Scientist: What does this site ask of a binder, chemically? The target is Veg protein from Clostridia, possibly just one domain of it, and the patch mixes greasy and aromatic side chains with polar ones and exposed loop backbone.

Colleague: That mixture is the problem. Oily side chains have to cover the greasy part, but any polar group they bury needs a partner, or it pays for losing water. A good binder therefore needs shape and a few well-placed polar contacts. The structures and the binding outcomes we discuss all come from computation; none has been measured.

Scientist: Here are the two chains. The binder is a three-helix miniprotein.

Target: MKRNIGELNLVKEKISSLKGETVEMSINRGRKKIDNVSATVKDVYPSVFTVRIESARQPLQTFSYFDILCGNVKIQ

Starting binder: SELMRFYIRWAISNARNLLAQGKEEKVKAAAEAFVRAHLSRRRAERVIRKMRSGGMSAEEMIREIERIFLQ

Colleague: On the target, the helices offer N4, I5, L8, K12, Y65 and F66, the strands V48, T62, F63 and S64, and a loop Y45, P46 and S47. In the starting model, binder helix 1 covers much of this with L3, M4, F6, Y7 and W10. Helix 2 brings A29, A30 and A33 to Y45, and A37 to V48, T62 and F63.

Scientist: Take M4→Y + A37→S first. M4 is on helix 1 against target F66, and A37 is on helix 2.

Colleague: This mutant is less likely to bind, by the model. Methionine gives F66 an oily contact, and alanine fits against V48, T62 and F63. With both changed, the model settles on no reliable placement, so there are no new contacts to read. Serine puts a polar group beside greasy neighbours, which may hurt, but the tyrosine could equally be responsible. The starting binder stays the working design.

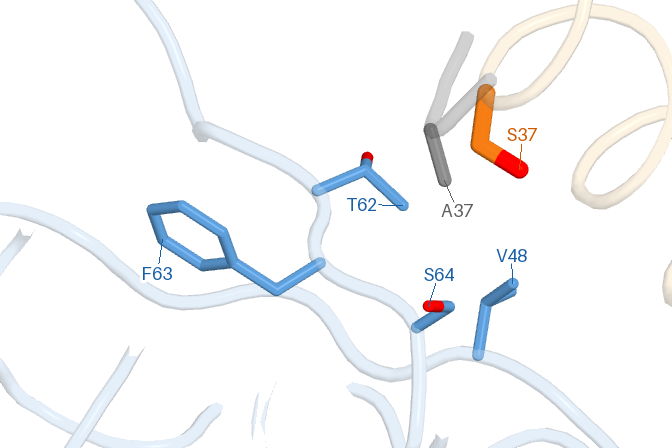
Close-up of A37→S near target V48, T62, F63 and S64, with the old side chain gray, the new one orange and the target's residues blue. The close-ups each come from a single predicted structure, whose polar contacts are dashed; the text goes by what most predictions agree on, which may be fewer bonds.

Scientist: And M4→Y + A37→Y, with the same tyrosine on helix 1 but a large aromatic at 37?

Colleague: It comes out behind in the prediction, again without a dependable pose. Tyrosine is far bulkier than alanine, so crowding near V48, T62 and F63 is a plausible cause. Still, M4→Y is present in both mutants, so neither isolates position 37. The working design is unchanged.

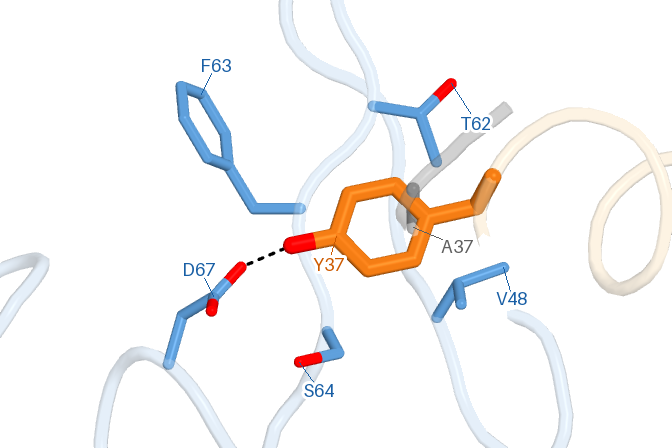
Close-up of A37→Y with target V48, T62, F63, S64 and D67.

Scientist: A30→R changes a single residue on helix 2, where alanine touches target Y45.

Colleague: Predicted affinity decreases by a large margin. The small alanine contact gives way to a long, positively charged side chain, and the model no longer places the binder with confidence. The positive charge may suit this spot poorly, though without a reliable pose that is only an inference. The mutation is not kept.

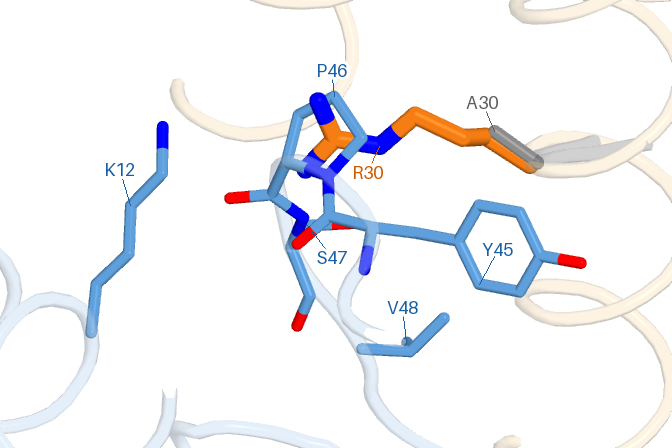
Close-up of A30→R, laid onto the earlier design's pose, with target K12, Y45, P46, S47 and V48.

Scientist: Now K23→L, in the loop between helices 1 and 2. Does that residue reach the target at all?

Colleague: Not steadily, before or after, yet the mutant is far more likely to bind, by the model. The contacts that shift are elsewhere: A30 now also touches P46, while N14 loses P46 and A29 loses Y45. That exchange doesn't explain so large a gain. K23→L is carried forward, and the working design now has L23.

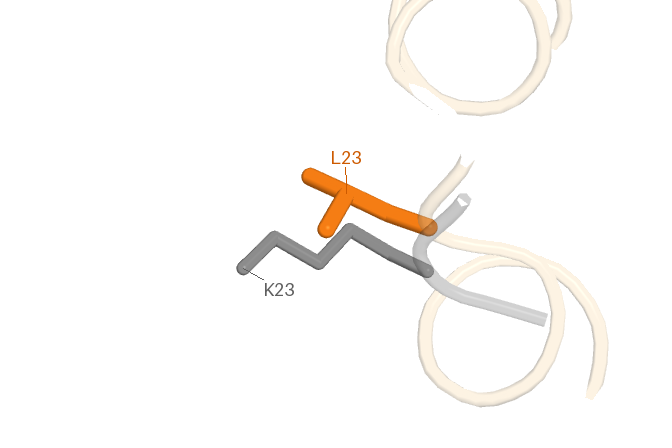
Close-up of K23→L, with no target residue close enough to be drawn.

Scientist: On that design, L3→M, near the start of helix 1. L3 sits against target N4 and F66.

Colleague: That is expected to reduce affinity greatly. Methionine keeps F66 but loses N4, while F34 on helix 2 gains a contact with S47. Both side chains are oily and similar in size, so the lost N4 contact is at most a partial reason. The contacts leave most of the drop unexplained, and L3 stays.

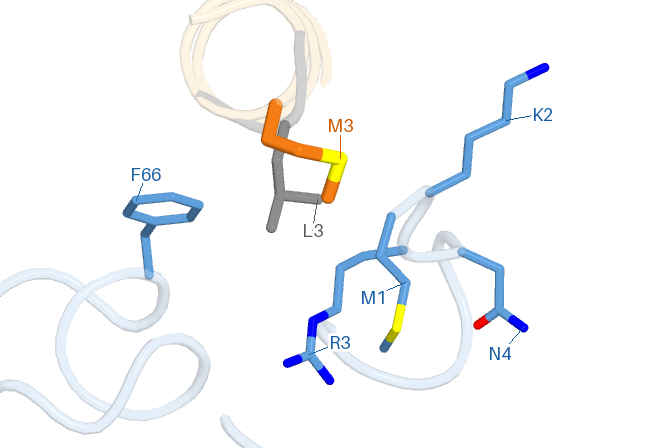
Close-up of L3→M with target M1, K2, R3, N4 and F66.

Scientist: F6→R, also on helix 1? The phenylalanine touches N4, I5 and L8.

Colleague: It lands about level with the working design. Arginine holds on to I5 only. Around it, W10 picks up I5 and L3 lets go of N4. Swapping an oily ring for a charged chain with so little predicted effect suggests that the ring at position 6 isn't essential. With no gain, the mutation isn't carried forward, and F6 remains.

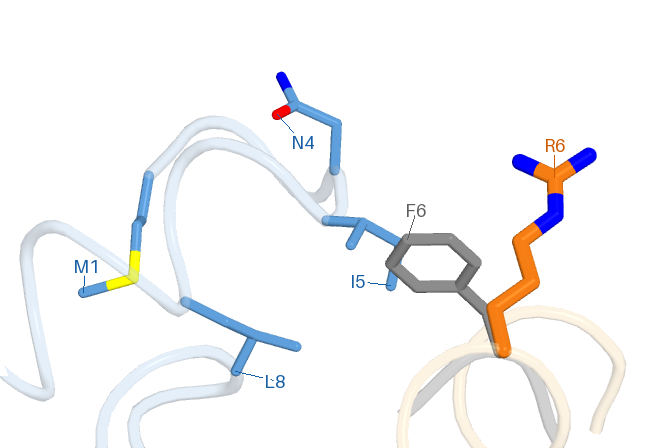
Close-up of F6→R with target M1, N4, I5 and L8.

Scientist: Back on helix 2, A30→I. The alanine now touches both Y45 and P46.

Colleague: The mutant falls far behind in the prediction. Isoleucine keeps both contacts, and N14 even regains P46, but A37 loses V48. The bulkier side chain may disturb the fit nearby, though that is a guess: the contact at position 30 itself looks intact. A30 stays in the working design.

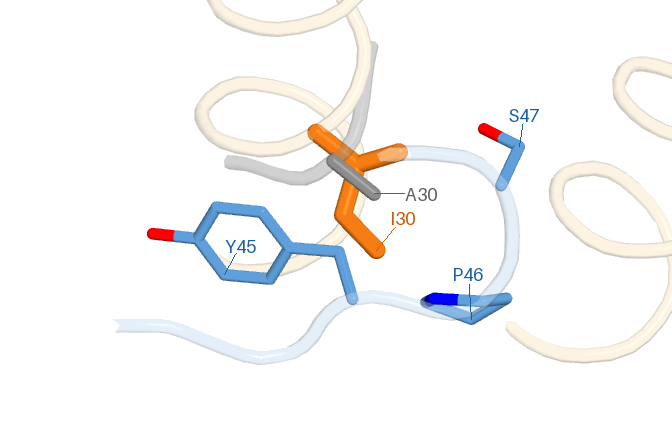
Close-up of A30→I with target Y45, P46 and S47.

Scientist: F34→W, one turn further along helix 2. What does F34 do there?

Colleague: It only grazes S47 and V48. Tryptophan makes firm contact with both, and yet the mutant is much less likely to bind, by the model. N14 gains P46 and A29 gains Y45, but F6 loses L8 and Y7 loses S47. The larger ring may win its own contacts at the expense of helix 1. The phenylalanine is retained.

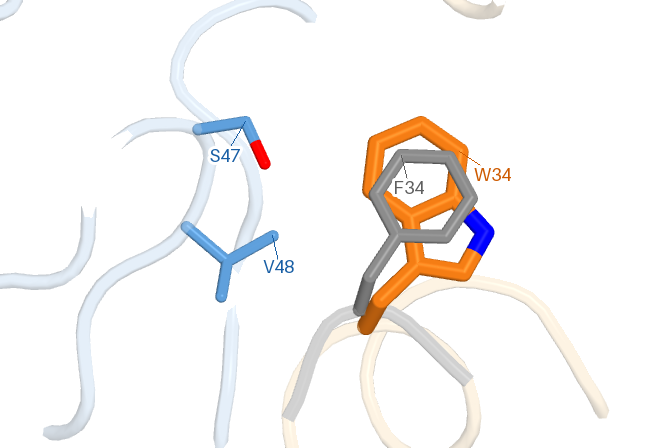
Close-up of F34→W with target S47 and V48.

Scientist: W10→V + A33→V. W10 is on helix 1 against L8, S47 and Y65, and A33 is on helix 2 against Y45.

Colleague: Predicted affinity decreases sharply, and the model finds no trustworthy pose for the pair. Valine is much smaller than tryptophan and has no ring, so it probably can't cover the same three residues. A33→V comes along with it, however, so the blame can't be assigned from this mutant. The working design stands.

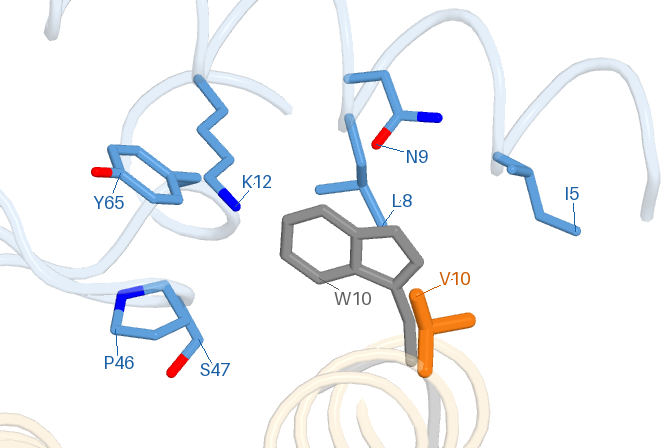
Close-up of W10→V, laid onto the earlier design's pose, with target I5, L8, N9, K12, P46, S47 and Y65.

Scientist: W10→R, then, with nothing else changed?

Colleague: Far behind the working design, by the model, and this time position 10 alone is responsible. The contacts with L8, S47 and Y65 can no longer be modelled with confidence. Arginine is long, but it is charged and lacks the broad oily surface of tryptophan, a likely handicap beside L8 and Y65. W10 stays.

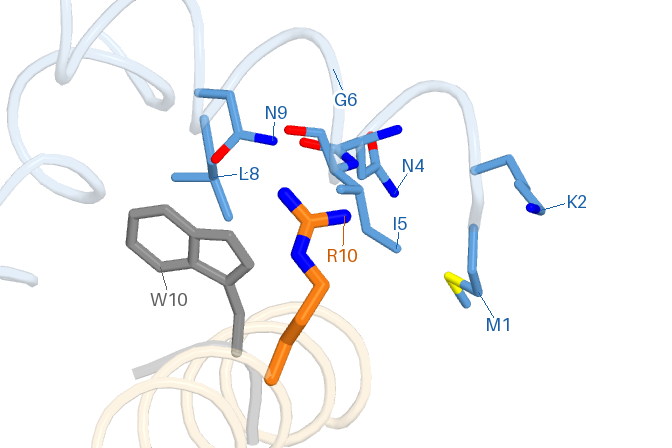
Close-up of W10→R, laid onto the earlier design's pose, with target M1, K2, N4, I5, G6, L8 and N9.

Scientist: W10→F keeps an aromatic ring. How does it fare?

Colleague: Large loss again: the mutant is much less likely to bind, by the model, and its pose is unreliable. Phenylalanine is oily and aromatic but smaller than tryptophan. So aromaticity alone doesn't seem to be enough here, and the size of the tryptophan probably matters too. The working design keeps it.

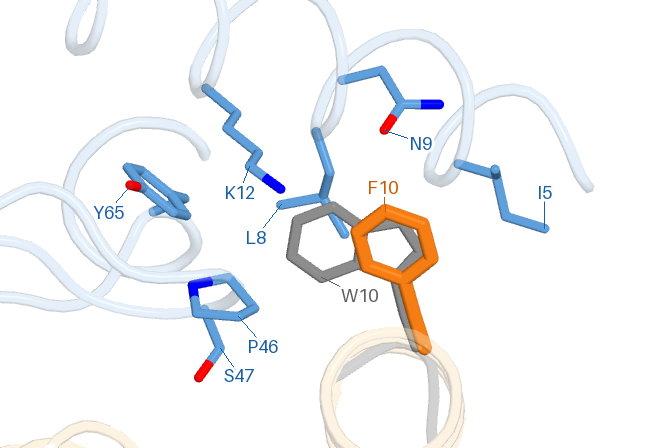
Close-up of W10→F with target I5, L8, N9, K12, P46, S47 and Y65.

Scientist: And W10→F + A11→T? A11 is the next residue on helix 1, with only a slight touch on S47.

Colleague: This pair is also expected to reduce affinity by a wide margin, and neither new side chain has a contact we can rely on. Since W10→F alone already does badly, the smaller ring is enough to account for the result. What A11→T contributes can't be told. Neither mutation is adopted.

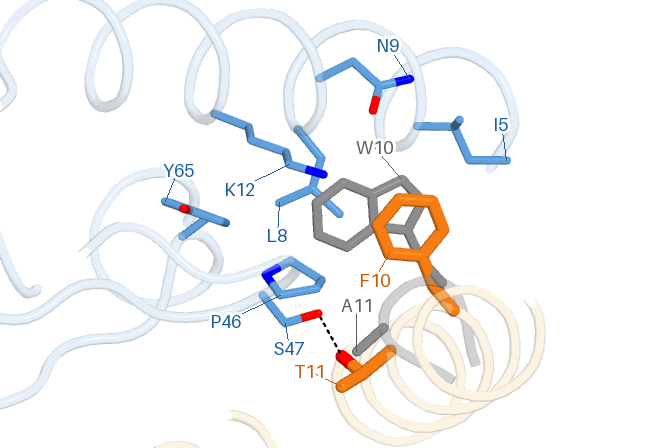
Close-up of W10→F + A11→T with target I5, L8, N9, K12, P46, S47 and Y65.

Scientist: Return to position 3 with L3→V. The leucine is still against N4 and F66?

Colleague: Yes, and the valine mutant comes out far behind in the prediction. No confident contact with N4 or F66 survives. Valine is oily too, but shorter, so it may not reach as well. L3 is kept.

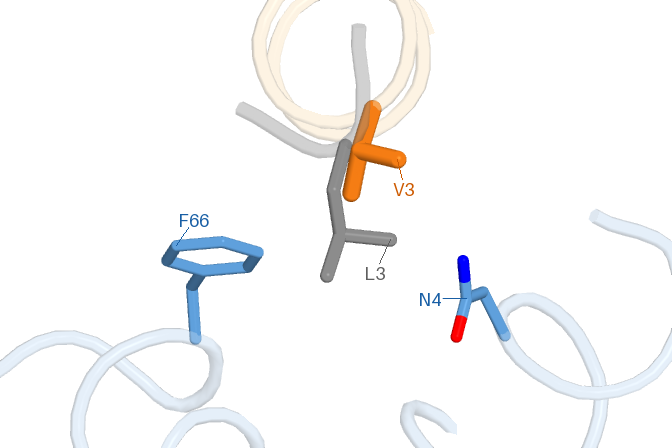
Close-up of L3→V with target N4 and F66.

Scientist: F6→L + A30→E pairs a smaller oily residue on helix 1 with an acid on helix 2. What happens?

Colleague: The pair is more likely to bind, by the model, a plain gain. L6 touches I5 only, where F6 also reached N4 and L8. E30 keeps Y45 and P46 and adds hydrogen bonds to S47, to both its side chain and its backbone. Elsewhere, L3 trades N4 for target R3, W10 gains I5, N14 gains P46, and A37 loses V48.

Scientist: So the glutamate earns the gain?

Colleague: It's a reasonable suspicion, since a polar side chain suits the polar S47, but the two mutations aren't separated. Both go forward, and the working design now carries L6, L23 and E30.

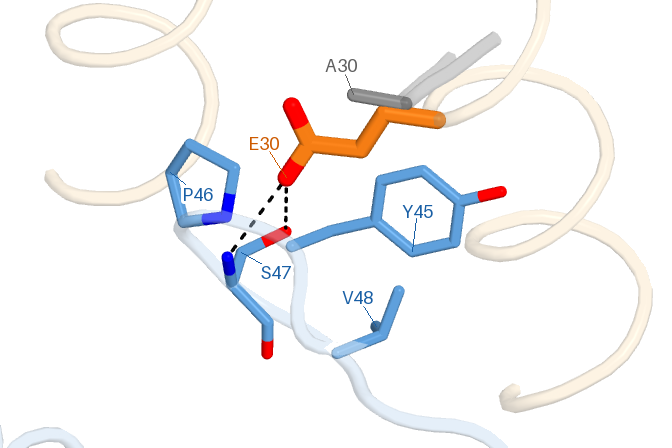
Close-up of A30→E with target Y45, P46, S47 and V48.

Scientist: Next, L3→W + H38→F. In this design L3 touches R3, F66 and L69, and H38, on helix 2, both touches and hydrogen-bonds S64.

Colleague: Predicted affinity decreases a great deal. W3 contacts N4 and F66 but no longer R3 or L69. F38 still touches S64 but can't replace the hydrogen bond, because its side chain has no polar group. Y7 gains a hydrogen bond to the backbone of Y65 but loses its contact with S47, W10 loses K12, and A37 loses F63. Which mutation does more harm is unclear, and both are dropped.

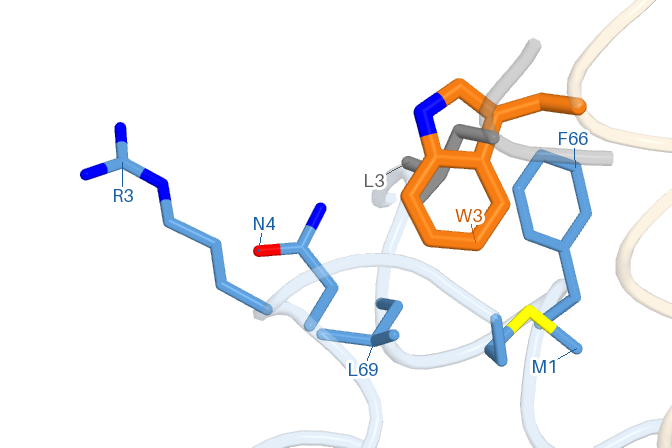
Close-up of L3→W with target M1, R3, N4, F66 and L69.

Scientist: Y7→L + R36→G? Y7 is mid-helix 1, and R36 is on helix 2, just grazing T62.

Colleague: Much less likely to bind, by the model. Y7 touches L8, S47, S64 and F66, and its side chain hydrogen-bonds to the backbone of S47. Leucine is oily but can't make that bond, and the mutant has no dependable pose. Losing the hydroxyl is a sensible suspect. Glycine also tends to loosen helices, though, so R36→G may share the blame. The working design is unchanged.

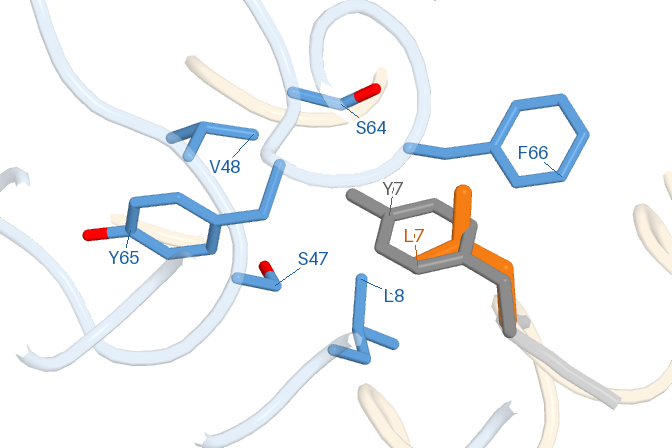
Close-up of Y7→L with target L8, S47, V48, S64, Y65 and F66.

Scientist: L3→M again, now in the design with L6, L23 and E30?

Colleague: Here it is roughly neutral in the prediction. Methionine keeps F66 and gives up R3 and L69. The same mutation costs a lot in the earlier background, so its effect depends on the rest of the binder, and the contacts don't show why. With nothing gained, L3 stays.

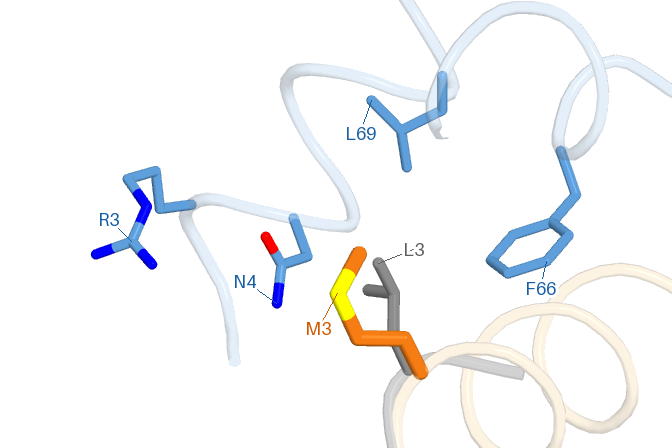
Close-up of L3→M with target R3, N4, F66 and L69.

Scientist: A29→P, towards the start of helix 2. Proline is usually awkward inside a helix, so what does the model say?

Colleague: It comes out ahead in the prediction, a plain gain. P29 touches Y45, just as A29 does, and the one contact that disappears is L18 against P46. The contacts therefore don't account for the improvement. Proline is a rigid residue and is better tolerated near a helix start, so a steadier binder is possible, but that is an inference. The mutation is carried forward.

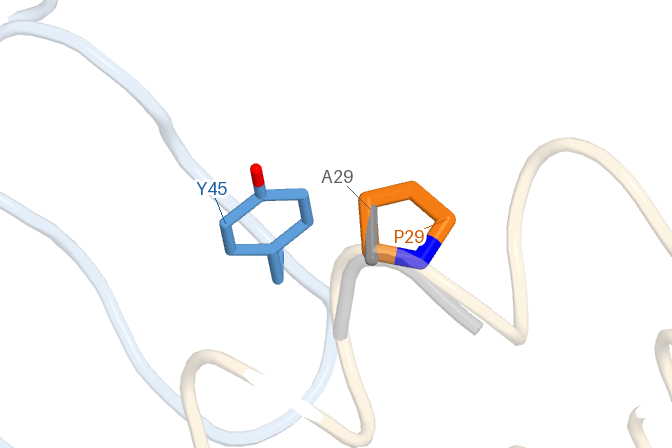
Close-up of A29→P with target Y45.

Scientist: Which design is the overall best, then?

Colleague: This one, with F6→L, K23→L, A29→P and A30→E. It is far more likely to bind than the starting binder, by the model, and its modelled interface is confident.

Final binder: SELMRLYIRWAISNARNLLAQGLEEKVKPEAEAFVRAHLSRRRAERVIRKMRSGGMSAEEMIREIERIFLQ

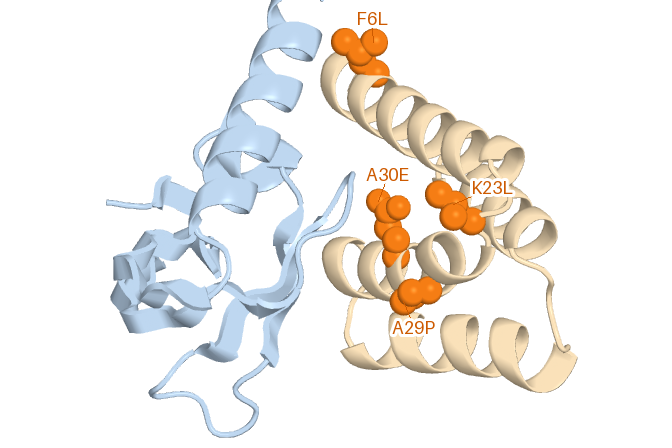
The whole final complex, with the target pale blue, the binder pale orange and the side chains that differ from the start as orange spheres.

Scientist: What does this target want from a binder?

Colleague: The predictions favor a large aromatic anchor on helix 1 above all. W10 covers I5, L8, K12, S47 and Y65, and valine, arginine and phenylalanine all do badly there, although valine is tested only alongside A33→V. Y7 seems to want both a ring and a hydroxyl, for its oily neighbours and the S47 backbone, but its one replacement comes with R36→G. At position 3, leucine is the safest choice: valine does badly, tryptophan does badly in a pair, and methionine depends on the background. Position 6 is more forgiving, since arginine is neutral and leucine is part of a winning pair.

Scientist: And helix 2?

Colleague: Position 30 favors glutamate, which can bond to S47, over arginine or isoleucine, with the caution that glutamate arrives together with F6→L. Proline is favored at 29. F34 is better left alone, as tryptophan gains contacts there and still loses. Keeping A37 small and H38 polar looks prudent, though both are tested only in pairs.

Scientist: What should a designer avoid?

Colleague: Trimming the tryptophan, putting positive charge at position 30, and judging a mutation by its own contacts alone. K23→L touches nothing on the target, yet it brings a large predicted gain.